Target, a GntR family transcriptional regulator from Streptomyces: MPDRDLPPYRRIADDLRAAIATAKLAPGEKLKSENELKDLYGTTRVTVRKALALLKADGLLISEQGRGVFVRQ

Starting binder, an antibody Fv: VH: EVQLQQSGAELVKPGASVKISCKASGYTFTDVSINWVKQSRGKSLEWIGYINTGKGYTNYNQRFKGKATLTVDKSSSTAYIQLNSLTSEDSAVYYCARVYYDYGILEEYWGQGTSVTVSS VL: DIVMTQTTSSLSASLGDRVTISCRASQDIYYLLNWYQQKPDGTVKLLLYYASDLQSGVPSRFSGSGSGTDYSLTISNLEPEDIATYYCQQYRSLTQTFGGGTKLEIK

Modelled complex:
Amino acid sequence: MPDRDLPPYRRIADDLRAAIATAKLAPGEKLKSENELKDLYGTTRVTVRKALALLKADGLLISEQGRGVFVRQ
Amino acid sequence: EVQLQQSGAELVKPGASVKISCKASGYTFTDVSINWVKQSRGKSLEWIGYINTGKGYTNYNQRFKGKATLTVDKSSSTAYIQLNSLTSEDSAVYYCARVYYDYGILEEYWGQGTSVTVSS
Amino acid sequence: DIVMTQTTSSLSASLGDRVTISCRASQDIYYLLNWYQQKPDGTVKLLLYYASDLQSGVPSRFSGSGSGTDYSLTISNLEPEDIATYYCQQYRSLTQTFGGGTKLEIK
Repeated sequence: MPDRDLPPYRRIADDLRAAIATAKLAPGEKLKSENELKDLYGTTRVTVRKALALLKADGLLISEQGRGVFVRQ
Repeated sequence: EVQLQQSGAELVKPGASVKISCKASGYTFTDVSINWVKQSRGKSLEWIGYINTGKGYTNYNQRFKGKATLTVDKSSSTAYIQLNSLTSEDSAVYYCARVYYDYGILEEYWGQGTSVTVSS
Repeated sequence: DIVMTQTTSSLSASLGDRVTISCRASQDIYYLLNWYQQKPDGTVKLLLYYASDLQSGVPSRFSGSGSGTDYSLTISNLEPEDIATYYCQQYRSLTQTFGGGTKLEIK
């Protein structure tokens, strides 16, 4: 694969954007926890949080306190 | 190997409804999406929306809310689009496309298209 | 909606040529872009996803490049079966959109 010189949090954000666009993650679906995503991507929780912050800023994800992070409807 | 067979051409009167089928073979009908795309004569492709085949979630282009309804029948591996209150502006070819995504790998295959002609 | 613009509506080229088709997004789409081929008979195939990744079975003479708002499809060593219209599509946003298409004719 061509090397897109991107920081890890951007690569994770791009993967999650693609998962949302393809309905792998559907509207209203709850995301895996930060710890689960950390393990899945082989990274740190800080890196995962940066990726999720990008997607929240883009309006793709919403946090619901005490319930987790969801794909926005 | 993966095939999407769409139902045949439709000639309908204004105000009617039509339901187009998209039958899939050669893949599992779980956690993929069936996307629908409109192409008016001589024009670009226009994304209508998708339906997730496993969970039934939908995502619609705002322009098609109220016009199009997407459904699936898991037992027959068939997706449907219903188009309501047809006008001449709905005359187009309608495509279905099966999209699978898993961690950086995307697979996408299209049906042959279904022509809808709304005659005055 | 993110507007995708293909400013060149048609191209003519000779067999064996290398052609480049451009696509511009109205905002950064972070490589979340597909390229499609539509044959004259209406058959549509995905060529590339994530701006430059080939779908299985697509010949390597198709390649993609770009970043940010500006993306390109390059077809090297044109063959007769490459007569088609080529569309870009963004999937960065929930509402996906296509470019206007670029029709490729071979002399």

The site centres on the target helix carrying R10, D14, D15 and R17 and on the loop that follows it through A23, K24 and P27. The antibody's heavy chain covers the end of the helix and that loop, while the light chain lies along the helix and reaches R4 near the N-terminus. Binder residues take the prefix H: (heavy) or L: (light), target residues take none, and numbering is sequential along each chain. All structures and binding outcomes here are computed, not measured.

The first variant is L:Y31L/L:Y50N. In the starting design, L:Y31 rests against R4 and L6, while L:Y50 lies against R4 and D14, hydrogen bonding to D14 and, through backbone, to R4. The predicted effect on affinity is detrimental, and the starting design stays. Neither new residue keeps a stable contact, and R4 also loses its hydrogen bond with L:S52 and its salt bridge with L:D53. One or both rings probably hold R4 where its other partners can reach it.

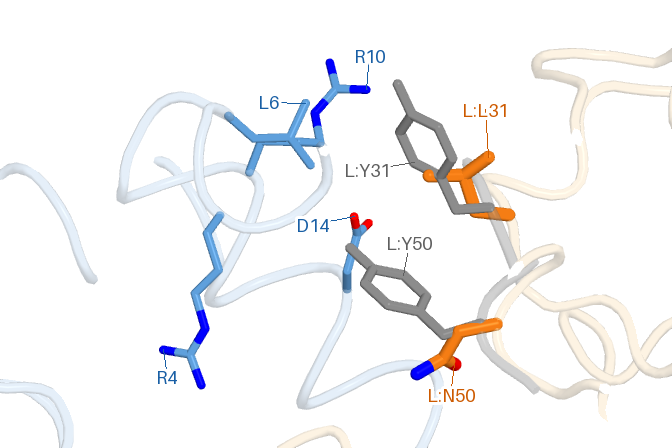
L:Y31L/L:Y50N beside R4, L6, R10 and D14, with old side chains gray, new ones orange and target residues blue. The close-ups each come from a single predicted structure, whose polar contacts are dashed; the text follows the consensus of the predictions, so the two can differ.

The binder is next altered by H:N52H/L:Y30S, where H:N52 hydrogen bonds to the backbone of A23 and L:Y30 leans on R10. Its modelled grip is thereby tightened, and this becomes the best design so far. H:H52 sits against A23, and L:S30 hydrogen bonds to R10 and D14. Either the histidine's packing or the serine's polar contacts could account for the gain.

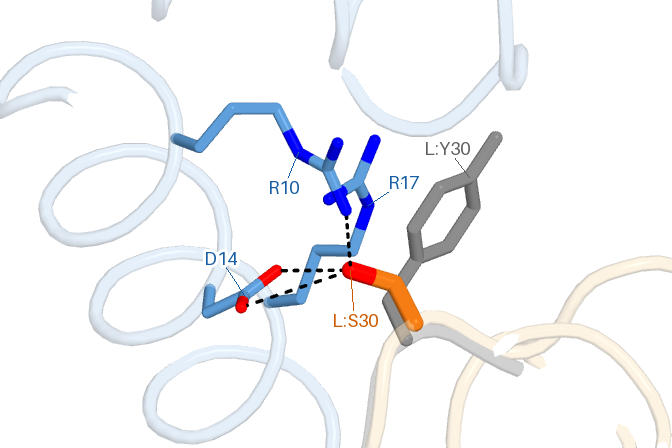
L:Y30S with R10, D14 and R17.

H:S33G/H:G104T replaces a serine that hydrogen bonds to the backbone of T22 and a glycine whose own backbone bonds to D15. Once these edits are made, the predicted interaction stays about level with the best design so far, and they are not kept. H:G33 only grazes T22 and A23, while H:T104 retains the bond to D15. The serine's bond may be dispensable, or new packing elsewhere, H:H52 on A26 and L:Y50 on R11, may offset its loss.

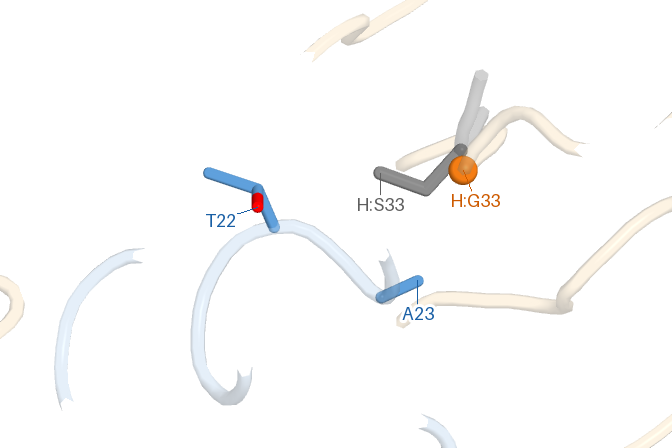
H:S33G beside T22 and A23.

L:R92Y replaces a CDR-L3 arginine that forms a salt bridge with D58 but also presses against the positively charged R17. The binder with this edit is a stronger predicted hit than the best design so far, and the edit is carried forward. L:Y92 lies against R17 and hydrogen bonds to it, including through backbone. Trading charge repulsion for a neutral, polar ring seems to be worth more than the lost salt bridge.

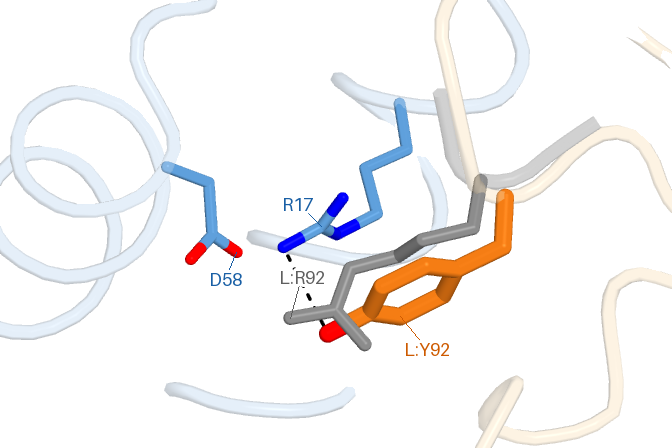
L:R92Y with R17 and D58.

L:S30I removes the hydroxyl that bonds to R10 and D14. The expected effect on affinity is strongly detrimental, so serine stays. L:I30 touches R10, and nearby L:L32 loses its contact with D14. These changes do not fully explain so large a drop. A side chain that branches close to the backbone may fit poorly in this part of CDR-L1.

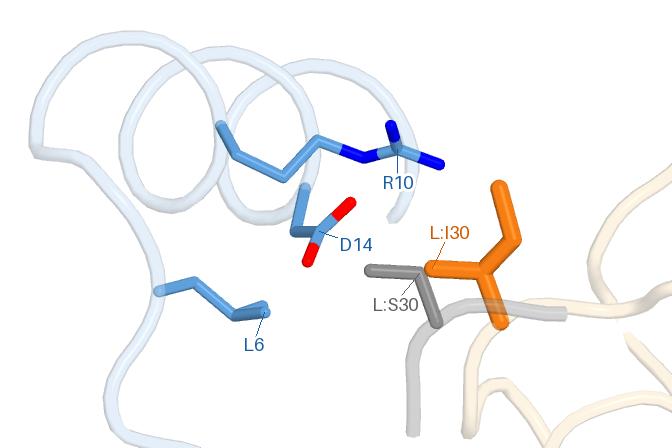
L:S30I near L6, R10 and D14.

In CDR-L2, the binder is altered by L:Y50I/L:D53Y, replacing the tyrosine that spans R4 and D14 and the aspartate that pairs with R4. Its computed grip loosens, and both edits are dropped. L:I50 keeps only the backbone bond to R4, L:Y53 rests on M1, and the bond between L:S52 and R4 disappears. Arginine pairs well with aromatic rings and carboxylates, so stripping these from R4 is a likely cause, though the edits' shares cannot be separated.

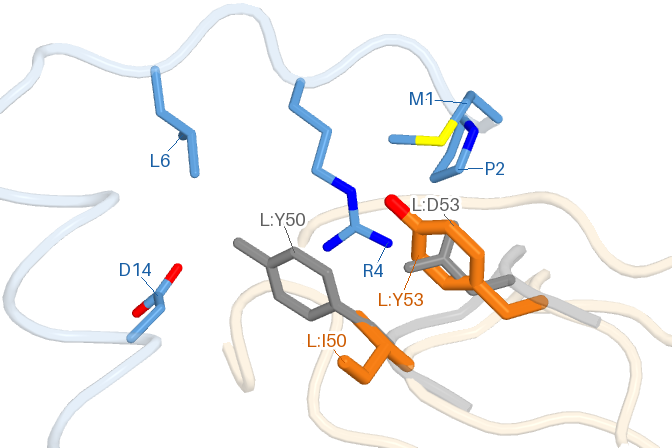
L:Y50I/L:D53Y with M1, R4, L6 and D14.

H:Y57A/L:S52L changes a tyrosine lying over A26 and P27 and a serine hydrogen bonded to R4. Once the pair is introduced, the modelled interaction is strengthened, and both edits join the best design so far. H:A57 still touches P27, L:L52 lies along R4, and H:Y50 gains contact with A21. Leucine may suit the aliphatic stem of R4, or alanine may let CDR-H2 settle more comfortably, but neither edit is tested alone.

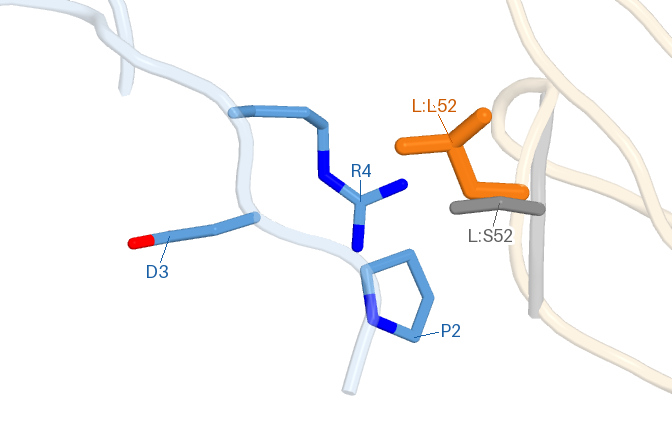
L:S52L beside P2, D3 and R4.

The next variant is H:Y101D/L:L32E. H:Y101 hydrogen bonds to D15 and covers A18, A19, T22 and K24, while L:L32 sits against D14 and R17. This binder is predicted to be a far weaker hit than the best design so far and is set aside. It cannot be placed reliably on the target, so there are no new contacts to read. Plausibly, the edits remove central nonpolar packing while bringing negative charges close to D14 and D15.

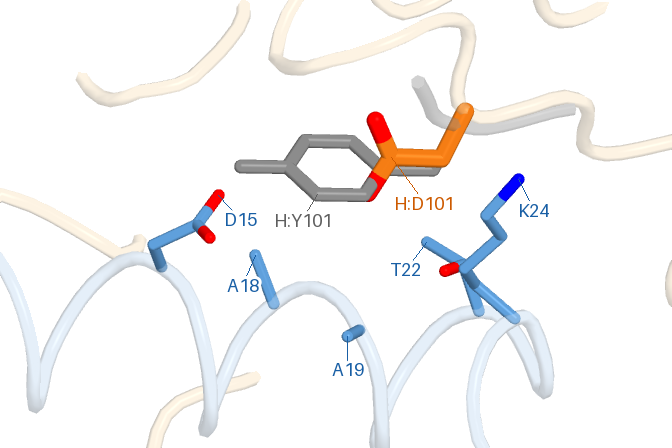
H:Y101D laid onto the earlier design's pose, with D15, A18, A19, T22 and K24.

H:H52E/L:Y92E puts glutamates in place of the histidine against A23 and A26 and the tyrosine bonded to R17. The computed effect on affinity is detrimental, and neither is kept. H:E52 touches the same alanines, but the salt bridge from H:K55 to E29 is lost. L:E92 forms a salt bridge with R17 while sitting close to the acidic D58. With opposite charges flanking L:92, either sign meets some repulsion, which may contribute here alongside the heavy-chain edit.

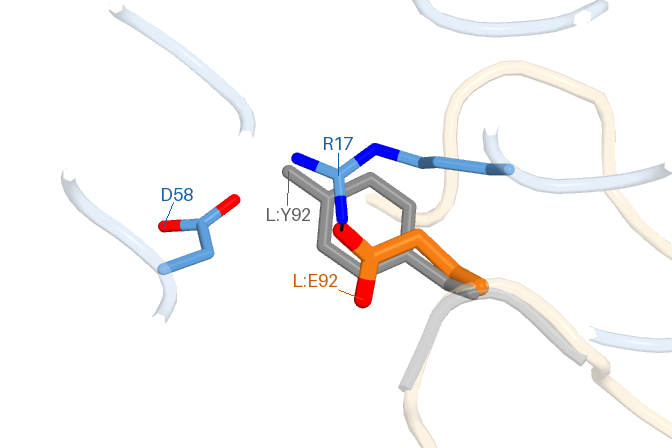
L:Y92E with R17 and D58.

The binder is altered by H:S33Y alone, at the CDR-H1 serine bonded to the backbone of T22. Its predicted grip is greatly loosened, and the edit is discarded. H:Y33 contacts T22, A23 and K24 and bonds to the backbone of K24, but H:Y50 and H:A57 both come away from P27. The bulky ring appears to make its own contacts at the cost of displacing CDR-H2.

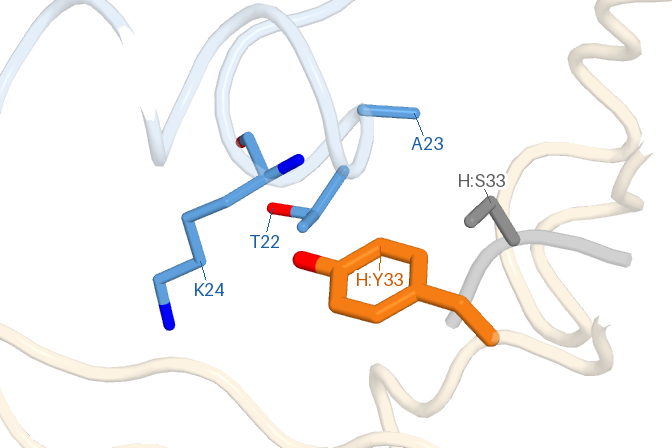
H:S33Y with T22, A23 and K24.

H:S33R exchanges the same serine, with its bond to T22, for a long, charged side chain. Once this edit is made, the modelled interaction is undermined, so serine remains. H:R33 rests on T22 and bonds to the backbone of A21, while H:Y50 loses its bond to the backbone of I20 and its packing against A21 and P27. Crowding again seems likely, perhaps softened by arginine's flexibility.

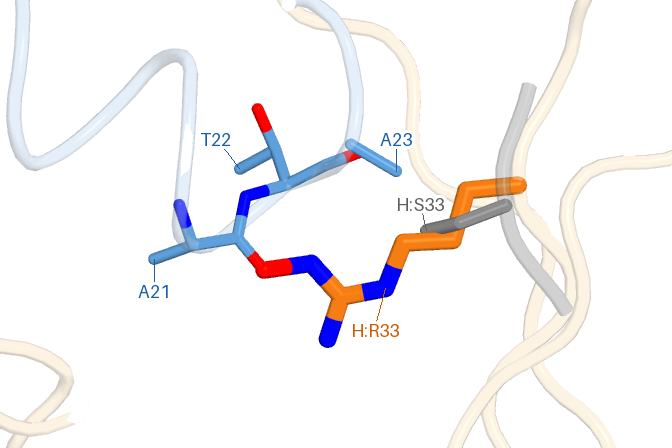
H:S33R with A21, T22 and A23.

L:S30Y restores the starting tyrosine in place of the serine bonded to R10 and D14. The resulting binder is a comparable predicted hit to the best design so far, which keeps its serine. L:Y30 leans on R10 without those hydrogen bonds, and L:D28 loses its salt bridge with R10. The serine's bonds thus look dispensable, pointing to shape as isoleucine's problem. H:N52H may also have supplied much of the earlier paired gain, although the surrounding design has since changed.

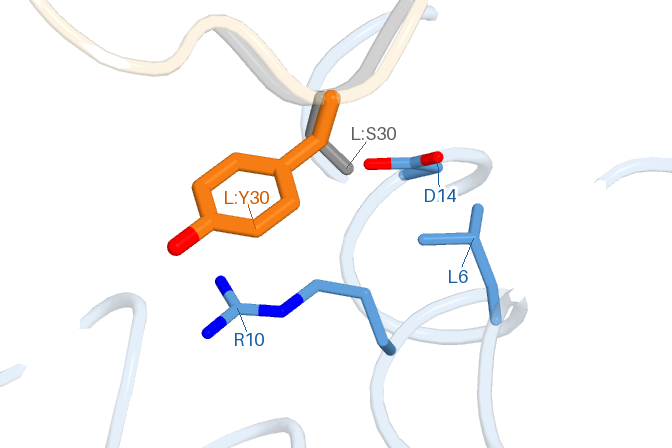
L:S30Y near L6, R10 and D14.

H:D102G/L:Y31T removes the CDR-H3 aspartate paired with K24 and the ring resting on R4 and L6. The predicted effect on affinity is severely detrimental, and the edits are left behind. H:G102 has no lasting contact, L:T31 only brushes R4, and packing is lost between L:Y50 and R4 and between H:Y103 and L40. Weakening separate parts of the interface together may explain the size of the drop.

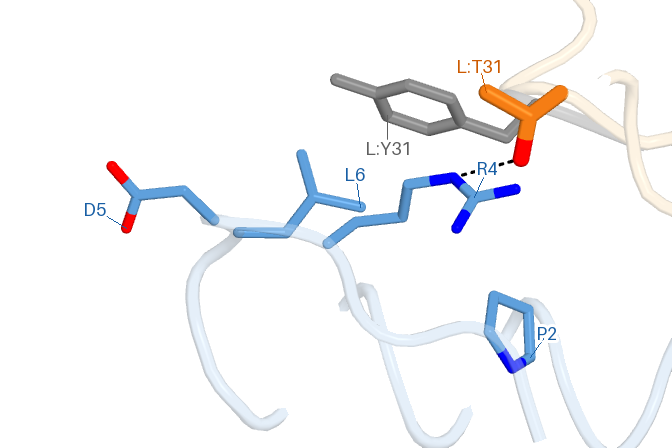
L:Y31T beside P2, R4, D5 and L6.

The binder is altered by L:Y31F, which takes only the hydroxyl from the tyrosine against R4 and L6. Its expected grip is about as it was, and the best design so far retains tyrosine. L:F31 touches the same residues, suggesting that the ring does the work here.

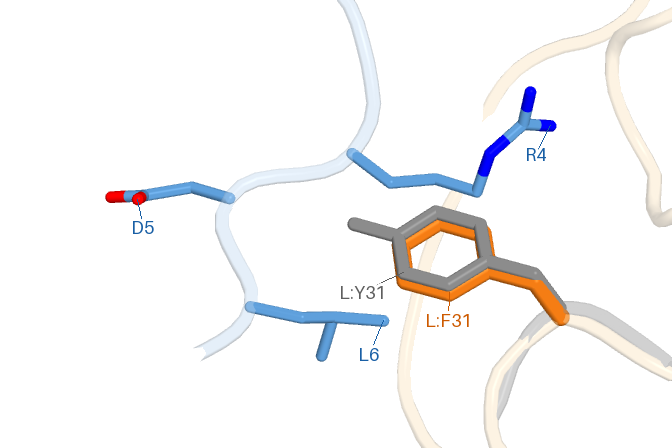
L:Y31F beside R4, D5 and L6.

H:S33D/L:Y50L replaces the serine bonded to T22 and the tyrosine engaging R4 and D14. Once both edits are made, the computed interaction is sharply undermined, and neither is adopted. H:D33 touches T22 and A23 without the hydrogen bond, and L:L50 retains only the backbone bond to R4. A carboxylate is a poor partner for backbone carbonyls, and leucine lacks tyrosine's flat face and hydroxyl, so either edit could be responsible.

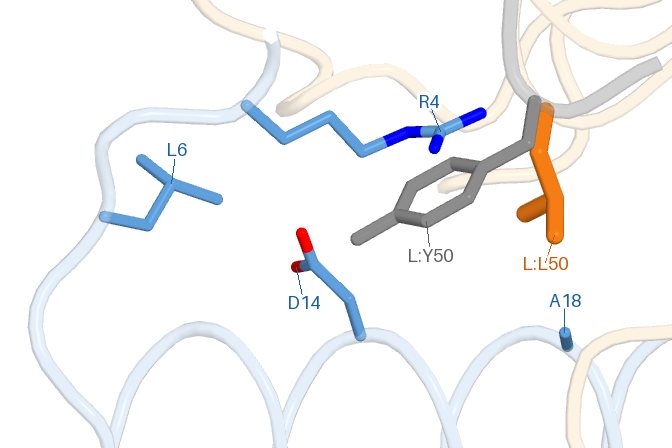
L:Y50L with R4, L6, D14 and A18.

The best design overall carries H:N52H/H:Y57A/L:Y30S/L:S52L/L:R92Y. It is predicted to bind far better than the starting design, with a confidently modelled interface.

Its sequence: VH: EVQLQQSGAELVKPGASVKISCKASGYTFTDVSINWVKQSRGKSLEWIGYIHTGKGATNYNQRFKGKATLTVDKSSSTAYIQLNSLTSEDSAVYYCARVYYDYGILEEYWGQGTSVTVSS VL: DIVMTQTTSSLSASLGDRVTISCRASQDISYLLNWYQQKPDGTVKLLLYYALDLQSGVPSRFSGSGSGTDYSLTISNLEPEDIATYYCQQYYSLTQTFGGGTKLEIK

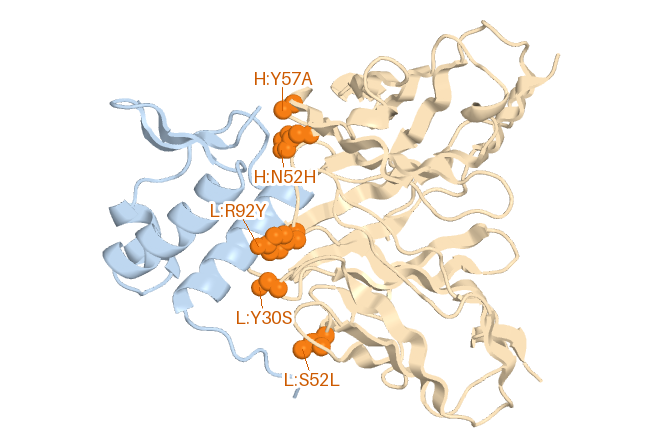
The whole final complex, with the target pale blue, the binder pale orange and side chains that differ from the start shown as orange spheres.

On the light chain, the predictions favor surrounding R4 with aromatic rings at L:31 and L:50 and an acid at L:53. Tyrosine or phenylalanine serves at L:31, while tyrosine at L:50 also bonds to D14. The clearest single gain is neutral tyrosine at L:92, against R17 and near D58. L:30 accepts serine or tyrosine, and leucine fits at L:52.

On the heavy chain, they favor a small, neutral residue at H:33, leaving H:Y50 free to reach I20, A21 and P27, with histidine at H:52 and alanine at H:57. They also favor keeping H:Y101 across the helix and H:D102 paired with K24. These last four preferences, like those at L:50, L:52 and L:53, rest on paired edits.

The changes to avoid, by the same predictions, are bulk at H:33, isoleucine at L:30, loss of the rings around R4, and acids placed together at H:101 and L:32 or at H:52 and L:92. Extra contacts from one side chain are no advantage if they cost its neighbours their hold on the target.